# Side-chain substitutions in a minibinder against a Sharpea hydrolase

The target was an alpha/beta hydrolase family protein from Sharpea, possibly a single domain of it. Its binding site comprised a helix, in which leucines lay among charged and polar residues, and the preceding loop.

Target sequence: MVKKAVLLPGVGYNCDKPLLYYSGKVLTSQGYEVIKINYDLPQLDIKNHHELRMKLFEEAYRQSSEELSNARLNEADELIFVGKSIGCYVACLLHQRQYTHSRLVLLTPLIETFDLSPDGALVISGLEDPWADAKAIKKRAKDYNNQMIFLHGNHSLEVRGDYQGNLRRVGEVLDALTLFV

Starting minibinder, 73 residues: HHHKSRGELTPEQREMLRILEKELPKQKKLVKKRAAEAAENAGSDDGAEHRRRFRRAQRTYALLKRLIKELLS

The two are predicted to dock like this:
Amino acid sequence: MVKKAVLLPGVGYNCDKPLLYYSGKVLTSQGYEVIKINYDLPQLDIKNHHELRMKLFEEAYRQSSEELSNARLNEADELIFVGKSIGCYVACLLHQRQYTHSRLVLLTPLIETFDLSPDGALVISGLEDPWADAKAIKKRAKDYNNQMIFLHGNHSLEVRGDYQGNLRRVGEVLDALTLFV
Amino acid sequence: HHHKSRGELTPEQREMLRILEKELPKQKKLVKKRAAEAAENAGSDDGAEHRRRFRRAQRTYALLKRLIKELLS
């Protein structure tokens, strides 16, 4: 039984940040070989610039696909992509274009992710995420068989000044991940 | 190879160019900083890490130049 997982970061949220770091630990404890992606992308002000966002998403995918080219993911009996923000879009592209047997975990996805019609994914979003309106995310995702969880918090599932709640929310994400895998 | 003038871009494309051109000199400065750090630390235990940071900065700089070129072509 070969189990592989790929962690796909955001631009300002790398795989050493809490949600991805601990997701990696959970997956390792479940017998997955964990592969962490890093992008070489600038941090640009792209919130309101759709064409530029799409160019960066595609470049993130190109870099990820290149980094994964020797990882033999097609030979895994279980394959999971855990995406964060822009990494959710990249995960969906990897799934659609190359690894259709993969399962998807989408942490704080951007609305464009749902143009790729993820189905059967675990989706976790912040109710106060200024990058992704929770109502819009729920509306775009509900026509597919996704497991949807909404937690208080911003784009990192955090509430300013509330470190105890922030740690608890990481635990809630990890509990959901454990049940999904 | 034909390059568009700024006047031939849509308003959205002009704003994209503004964003990219604002970032380009910041990234060039980072490349220079990382090149100096890599040279300064070439013989140290951390030499490989400094070279890796330099290469990553160069790739990001090259990406910015490519995006600008694509926008103007």
């Amino acid at each position: 039984m070969v189990k592989k997982a790929v962690l796909l970061p955001g631009v300002g949220y790398n795989c050493d940040k809490p949600l991805l770091y601990y997701s990696g630990k959970v997956l390792t404890s479940q017998g997955y070989e964990v592969i962490k992606i890093n992008y070489d992308l600038p941090q640009l002000d792209i919130k309101n610039h759709h064409e530029l966002r799409m160019k960066l998403f595609e470049e993130a995918y190109r870099q990820s696909s290149e980094e994964l080219s020797n990882a033999r993911l097609n030979e895994a009996d279980e394959l999971i992509f855990v995406g964060k923000s822009i990494g959710c879009y990249v995960a969906c592209l990897l799934h659609q274009r190359q690894y259709t047997h993969s399962r998807l975990v989408l942490l704080t996805p951007l609305i464009e992710t749902f143009d790729l019609s993820p189905d059967g994914a675990l989706v976790i979003s912040g109710l106060e995420d200024p990058w992704a309106d929770a109502k819009a995310i729920k509306k775009r995702a509900k026509d597919y068989n996704n497991q949807m969880i909404f937690l208080h918090g911003n784009h990192s599932l955090e509430v300013r000044g509330d470190y105890q709640g922030n740690l608890r929310r990481v635990g809630e994400v990890l509990d959901a991940l454990t049940l999904f895998v | 190879h034909h390059h568009k003038s700024r006047g031939e871009l849509t308003p959205e494309q002009r704003e994209m160019l503004r964003i990219l051109e604002k970032e380009l000199p910041k990234q060039k400065k980072l490349v220079k900083k990382r090149a100096a750090e890599a040279a300064e630390n070439a013989g140290s235990d951390d030499g490989a890490e400094h070279r890796r940071r330099f290469r990553r900065a160069q790739r990001t700089y090259a990406l910015l130049k490519r995006l600008i070129k694509e926008l103007l072509s």

The binder presented two helices to the site, which spanned target N38 to H49 in the loop and L52 to E67 in the helix. Each mutant was made from the running best, the most favorable design up to that point. All structures and changes in binding were computed, not measured.

## 1. R56H and L64F

R56H with L64F gave a predicted decline in affinity from the starting design. In binder helix 2, H56 replaced a salt bridge to target D40 with a hydrogen bond, while F64 stayed against target P42 and L44. Binder I19 and L63 lost loop contacts, perhaps displaced by the bulkier phenylalanine.

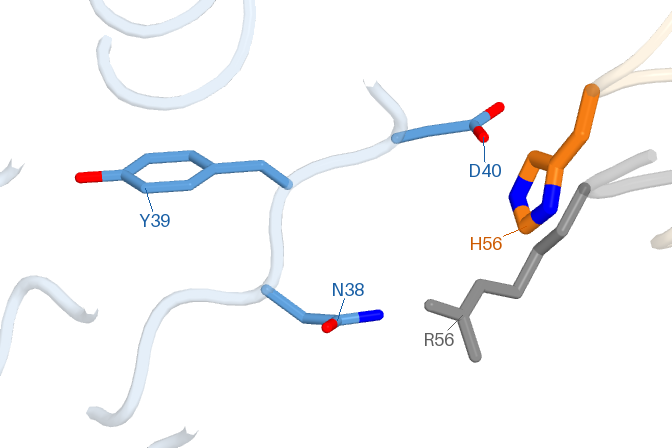
R56H beside target N38, Y39 and D40, with the old side chain gray, the new one orange and target residues blue. Only one of the repeated predictions is pictured each time, with dashes for its possible hydrogen bonds; only those that persist from model to model count as bonds in the text.

## 2. E15L, I19S and R59M

Against the running best, the E15L, I19S and R59M mutant lost heavily on predicted affinity. It could not be placed reliably. Previously, binder E15 and I19 had rested on target H49, with I19 also on L44, and binder R59 had paired with target D40. Removing both nonpolar bulk and a charge pair may have been too costly.

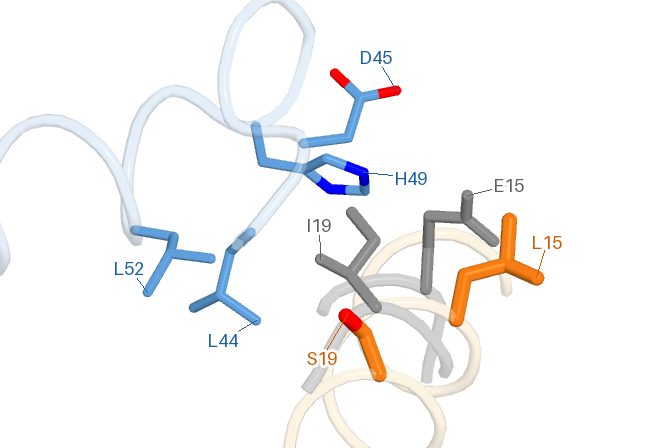
I19S and E15L near target L44, D45, H49 and L52.

## 3. E12M and M16I

The E12M and M16I mutant was predicted to engage the target far less strongly than the running best did. No dependable binding mode emerged. Relieving the repulsion between binder E12 and target E51 might have helped, but branched isoleucine may have fitted poorly where flexible M16 had lain against target E51, L52 and K55.

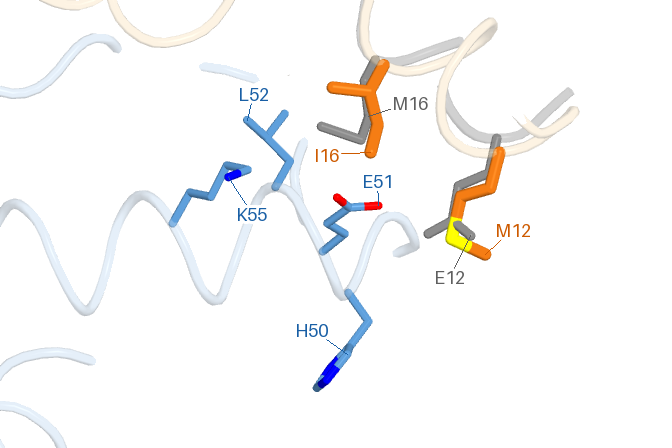
M16I and E12M near target E51, L52 and K55.

## 4. M16L, R56H and L67S

After M16L, R56H and L67S, predicted affinity improved, and this mutant became the running best. The binder shifted on the target. Its residue 16 moved from the target helix to H49, residue 56 left target D40 to lie against Q63 and hydrogen-bond to E66, and residue 67 largely withdrew from target K55.

Binder I19 and E23 gained contacts with target I46 and P42, respectively, while binder R59 exchanged target D40 for E59. Since R56H had also appeared in mutant 1, the gain probably reflected the new arrangement as a whole.

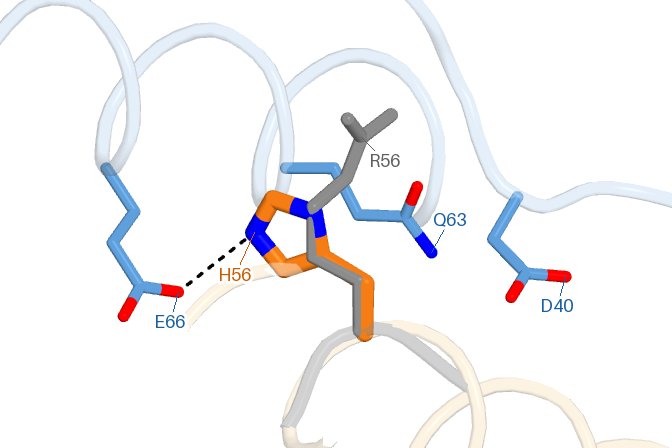
R56H near target D40, Q63 and E66, with the old binder superimposed on the new pose.

## 5. E23Y and S67D

In silico, E23Y with S67D sharply lowered affinity. The binder's position became uncertain. Its E23 had lain against target P42 and L44, and its S67 had grazed target L52 and K55. A large ring at the loop or a carboxylate near leucine could have been responsible.

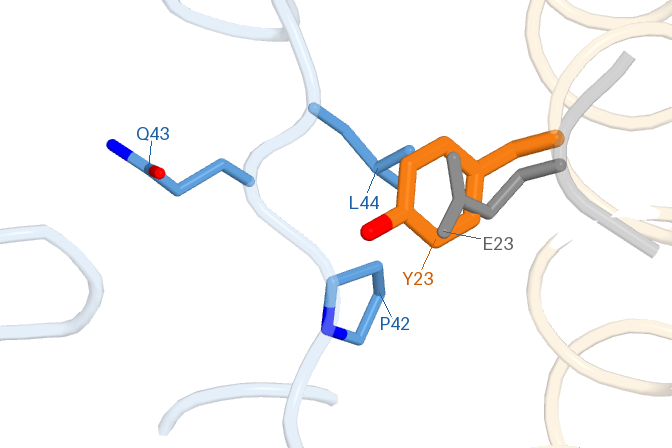
E23Y beside target P42, Q43 and L44.

## 6. E12K, E15L and L63N

E12K, E15L and L63N brought a steep predicted decline from the running best. No reliable complex was obtained. Binder E12 and E15 had been near target H49, while binder L63 had nestled against target K55, L56 and E59. Polar asparagine plausibly made a poor partner for that leucine and the neighboring hydrocarbon stems.

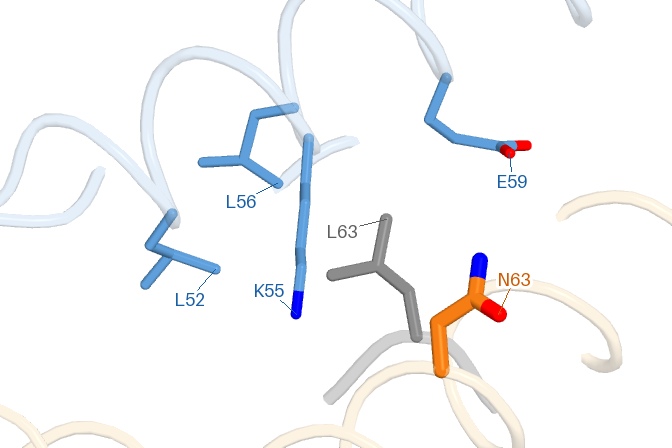
L63N superimposed on the earlier pose, near target L52, K55, L56 and E59.

## 7. H56G, L64I and S67Y

Against the running best, the H56G, L64I and S67Y mutant lost on predicted affinity. In a shifted pose, binder Y67 covered target L52, K55 and L56, and binder I64 met target P42. Glycine, however, gave up the histidine's contacts with target Q63 and E66, and binder I19 left target L44 and I46. The new packing apparently did not compensate.

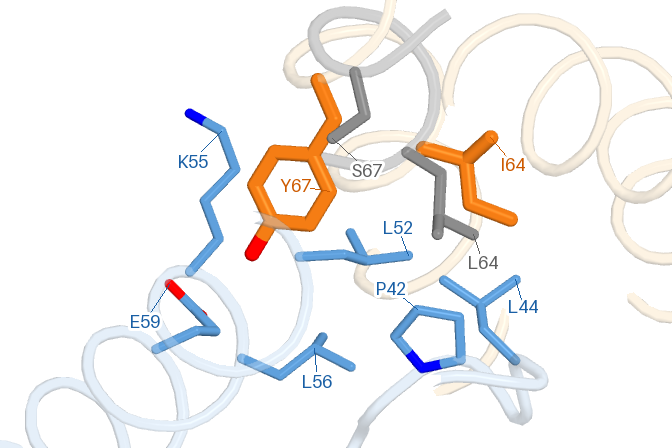
S67Y and L64I near target P42, L44, L52, K55 and L56.

## 8. E12Y and R34K

The E12Y and R34K mutant was expected to bind far less strongly than the running best. Its placement was unresolved. Binder E12 had lain against target H49, and binder R34 had only brushed target D40; these peripheral contacts did not explain so large a loss.

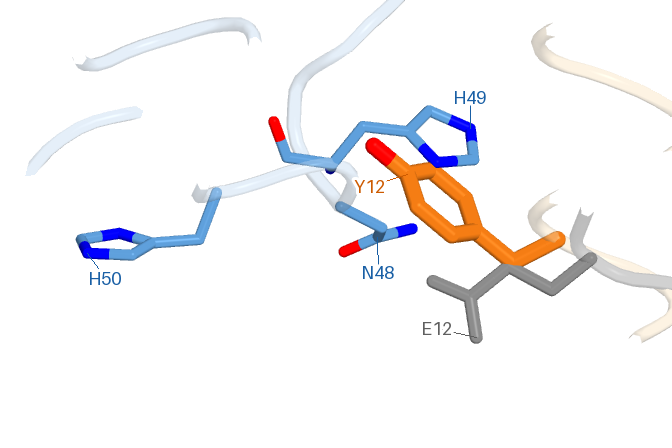
E12Y superimposed on the earlier pose, near target N48, H49 and H50.

## 9. L20M and R59H

After L20M and R59H, computed affinity was reduced. Binder M20 made fuller contact with target L52, but H59 kept only the packing against target R62 and lost the salt bridge to target E59. Histidine, shorter and mostly neutral, seemed ill suited to replace arginine there.

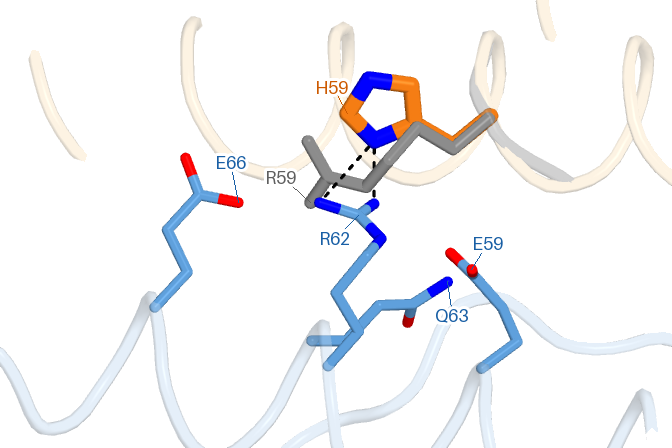
R59H beside target E59, R62, Q63 and E66.

## 10. R52L and L63R

In silico, R52L with L63R greatly weakened binding. The model gave no trustworthy pose. Binder R52 had rested on target E67, and binder L63 on target K55, L56 and E59. As in mutant 6, a polar replacement at 63 may have spoiled nonpolar packing, here adding positive charge near target K55.

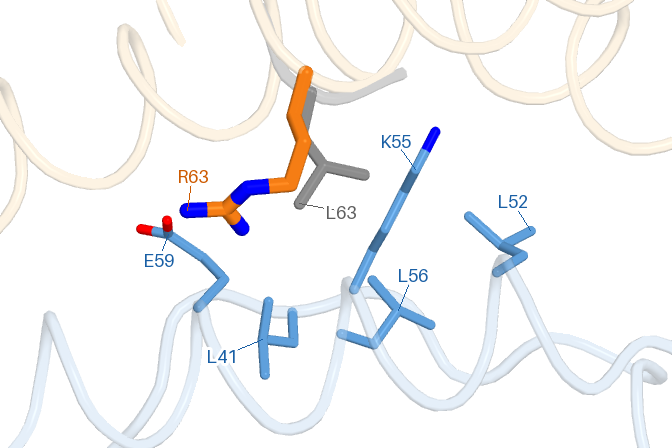
L63R superimposed on the earlier pose, near target L41, K55, L56 and E59.

## 11. L16K and H56R

L16K with H56R produced a large predicted decline from the running best. The binder had no well-defined position. Lysine put a charge where leucine had met target H49, and arginine, although the original residue at 56, may not have fitted the histidine's new site at target Q63 and E66.

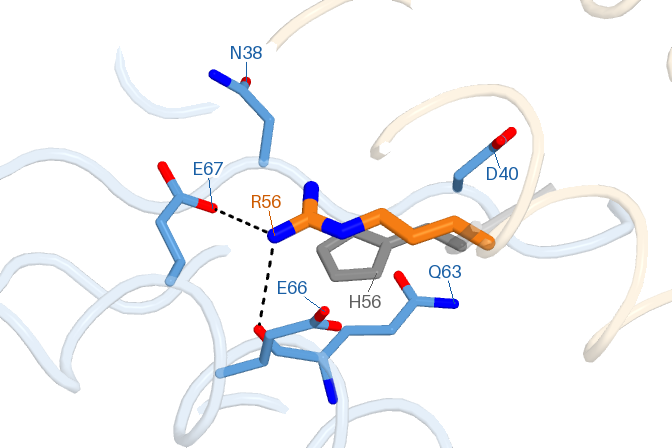
H56R near target D40, Q63, E66 and E67.

## 12. L16N and H56S

Against the running best, the L16N and H56S mutant lost on modelled affinity. Binder residue 16 moved from target H49 to I46. Binder S56 still touched target Q63 but lacked the hydrogen bond to E66, presumably being too short. Binder I19 and E23 also lost some loop packing.

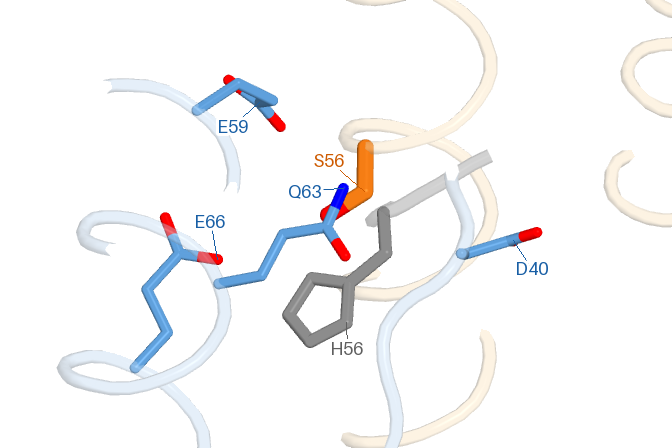
H56S near target D40, E59, Q63 and E66.

## 13. E15N and E70K

The E15N and E70K mutant was predicted to engage the target less strongly than the running best did. Binder residue 15 remained at the fringe of target H49. The charge reversal at binder 70 traded a salt bridge with target K55 for one with E51, and repulsion from E51 for repulsion from K55. This symmetrical exchange left the loss unexplained.

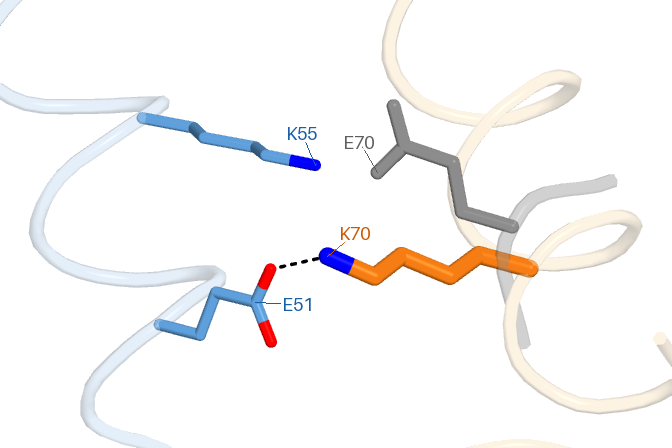
E70K beside target E51 and K55.

## 14. L30E and R52K

After L30E and R52K, predicted affinity fell. Binder K52 gained a salt bridge to target E67, but residue 30 lost its slight contact with target D40, and binder Q27 lost its hydrogen bond to that aspartate. An added acid near D40 may have outweighed the new charge pair.

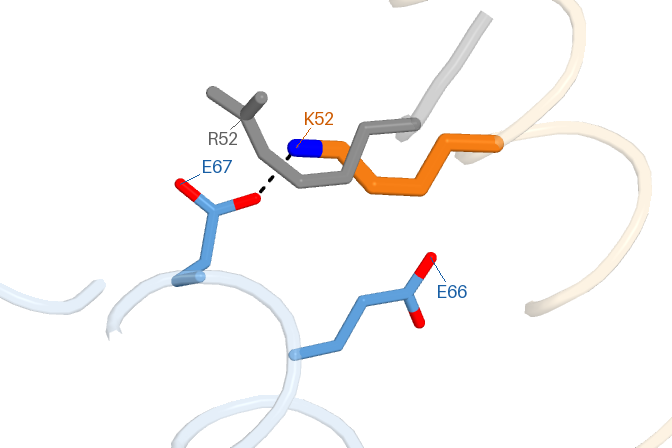
R52K beside target E66 and E67.

## 15. E15D and E49Y

In silico, E15D with E49Y raised affinity, and both substitutions were carried forward. Whereas binder E15 had scarcely reached target H49, D15 lay against it and formed a hydrogen bond, while binder E12 drew away. The shorter acid may have positioned its carboxylate better. Binder residue 49 made no steady target contact before or after, although an indirect contribution could not be excluded.

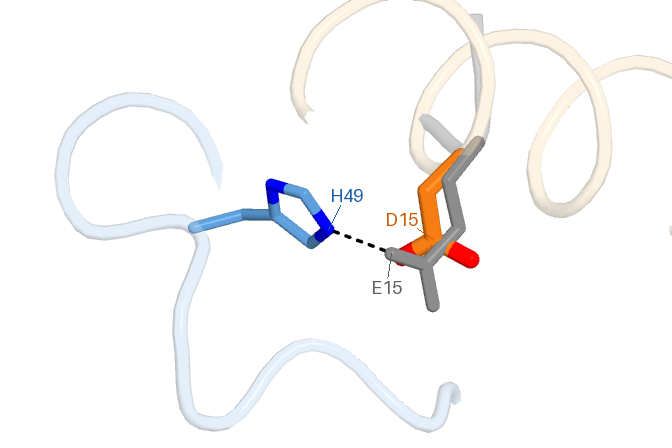
E15D beside target H49.

## 16. L16F and L64F

L16F with L64F gave a steep predicted decline from the new running best. Binder residue 16 moved from target H49 to E51 and L52, and residue 64 from target P42 to L44. Binder I19 lost target L44 and I46, and binder E23 lost target P42, suggesting that the rings disturbed the fit against the loop.

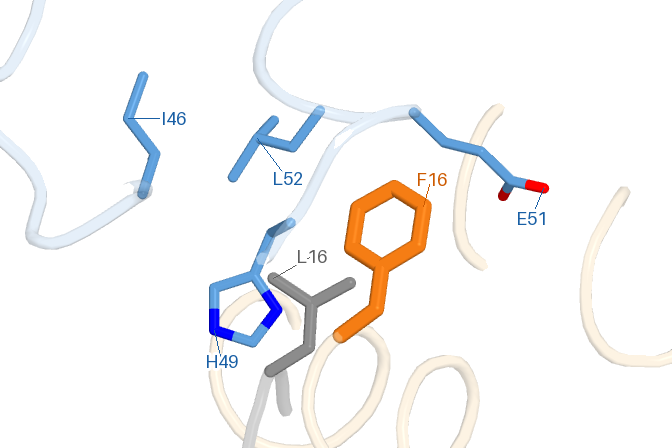
L16F near target I46, H49, E51 and L52.

## 17. R59Y and S67Y

Against the running best, the R59Y and S67Y mutant lost heavily on predicted affinity. Binder Y67 lay across target E51, L52 and K55 and hydrogen-bonded to E51. Binder Y59, however, forfeited the arginine's salt bridges to target E59 and E66, which probably mattered more than the added contacts.

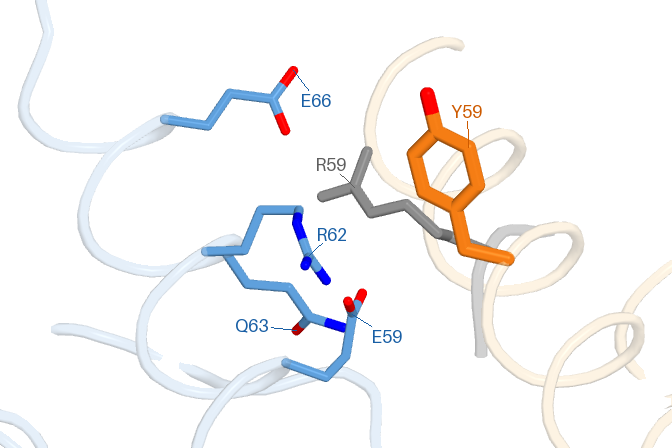
R59Y beside target E59, R62, Q63 and E66.

## 18. E12N and T60V

The E12N and T60V mutant was predicted to bind about as strongly as the running best, which was retained. Binder residue 12 still only skimmed target N48 and H49. Binder V60 met target P42 instead of L41 and lost the hydrogen bonds to target Q63 and the D40 backbone. Easier burial of a nonpolar group may have offset those losses.

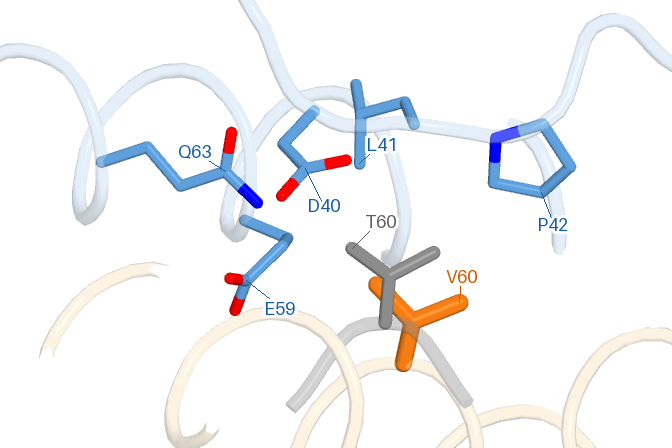
T60V near target D40, L41, P42 and Q63.

## The final design and the target's preferences

The best design overall was mutant 15, which carried E15D, M16L, E49Y, R56H and L67S. Its interface was modelled with confidence, and its predicted affinity was far above that of the start.

Final sequence: HHHKSRGELTPEQRDLLRILEKELPKQKKLVKKRAAEAAENAGSDDGAYHRRRFRHAQRTYALLKRSIKELLS

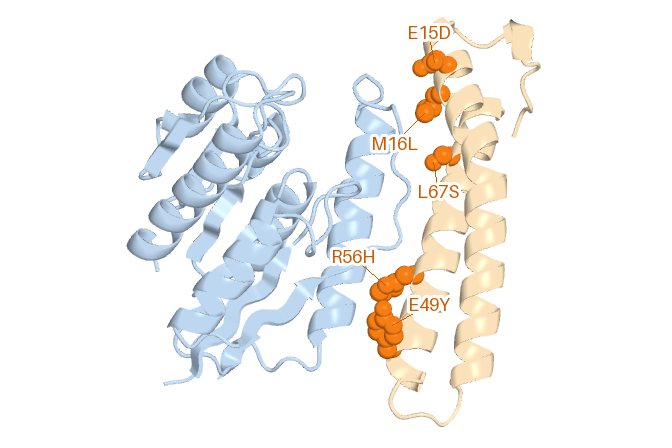
The final complex, with the target pale blue, the binder pale orange and side chains differing from the start as orange spheres.

Because substitutions were always combined, preferences at single positions remained inferences. On binder helix 1, the predictions favored a short acid at 15 and leucine at 16 against target H49, with aliphatic I19 and the long side chain of E23 covering target P42, L44 and I46.

On binder helix 2, they favored histidine at 56 for target Q63 and E66, arginine at 59 for target E59 and E66, leucine at 63 for the patch around target L56, leucine at 64 for target P42, and an acid at 70 for target K55. Binder R52 and R55 met target E67 and E66, respectively, and binder position 60 appeared to accept threonine or valine.

The predictions disfavored binders with polar residues at 16 or 63, phenylalanine at 16 or 64, or no arginine at 59. They also did not reward extra contact from tyrosine at 67 when it came with the loss of polar interactions at 56 or 59.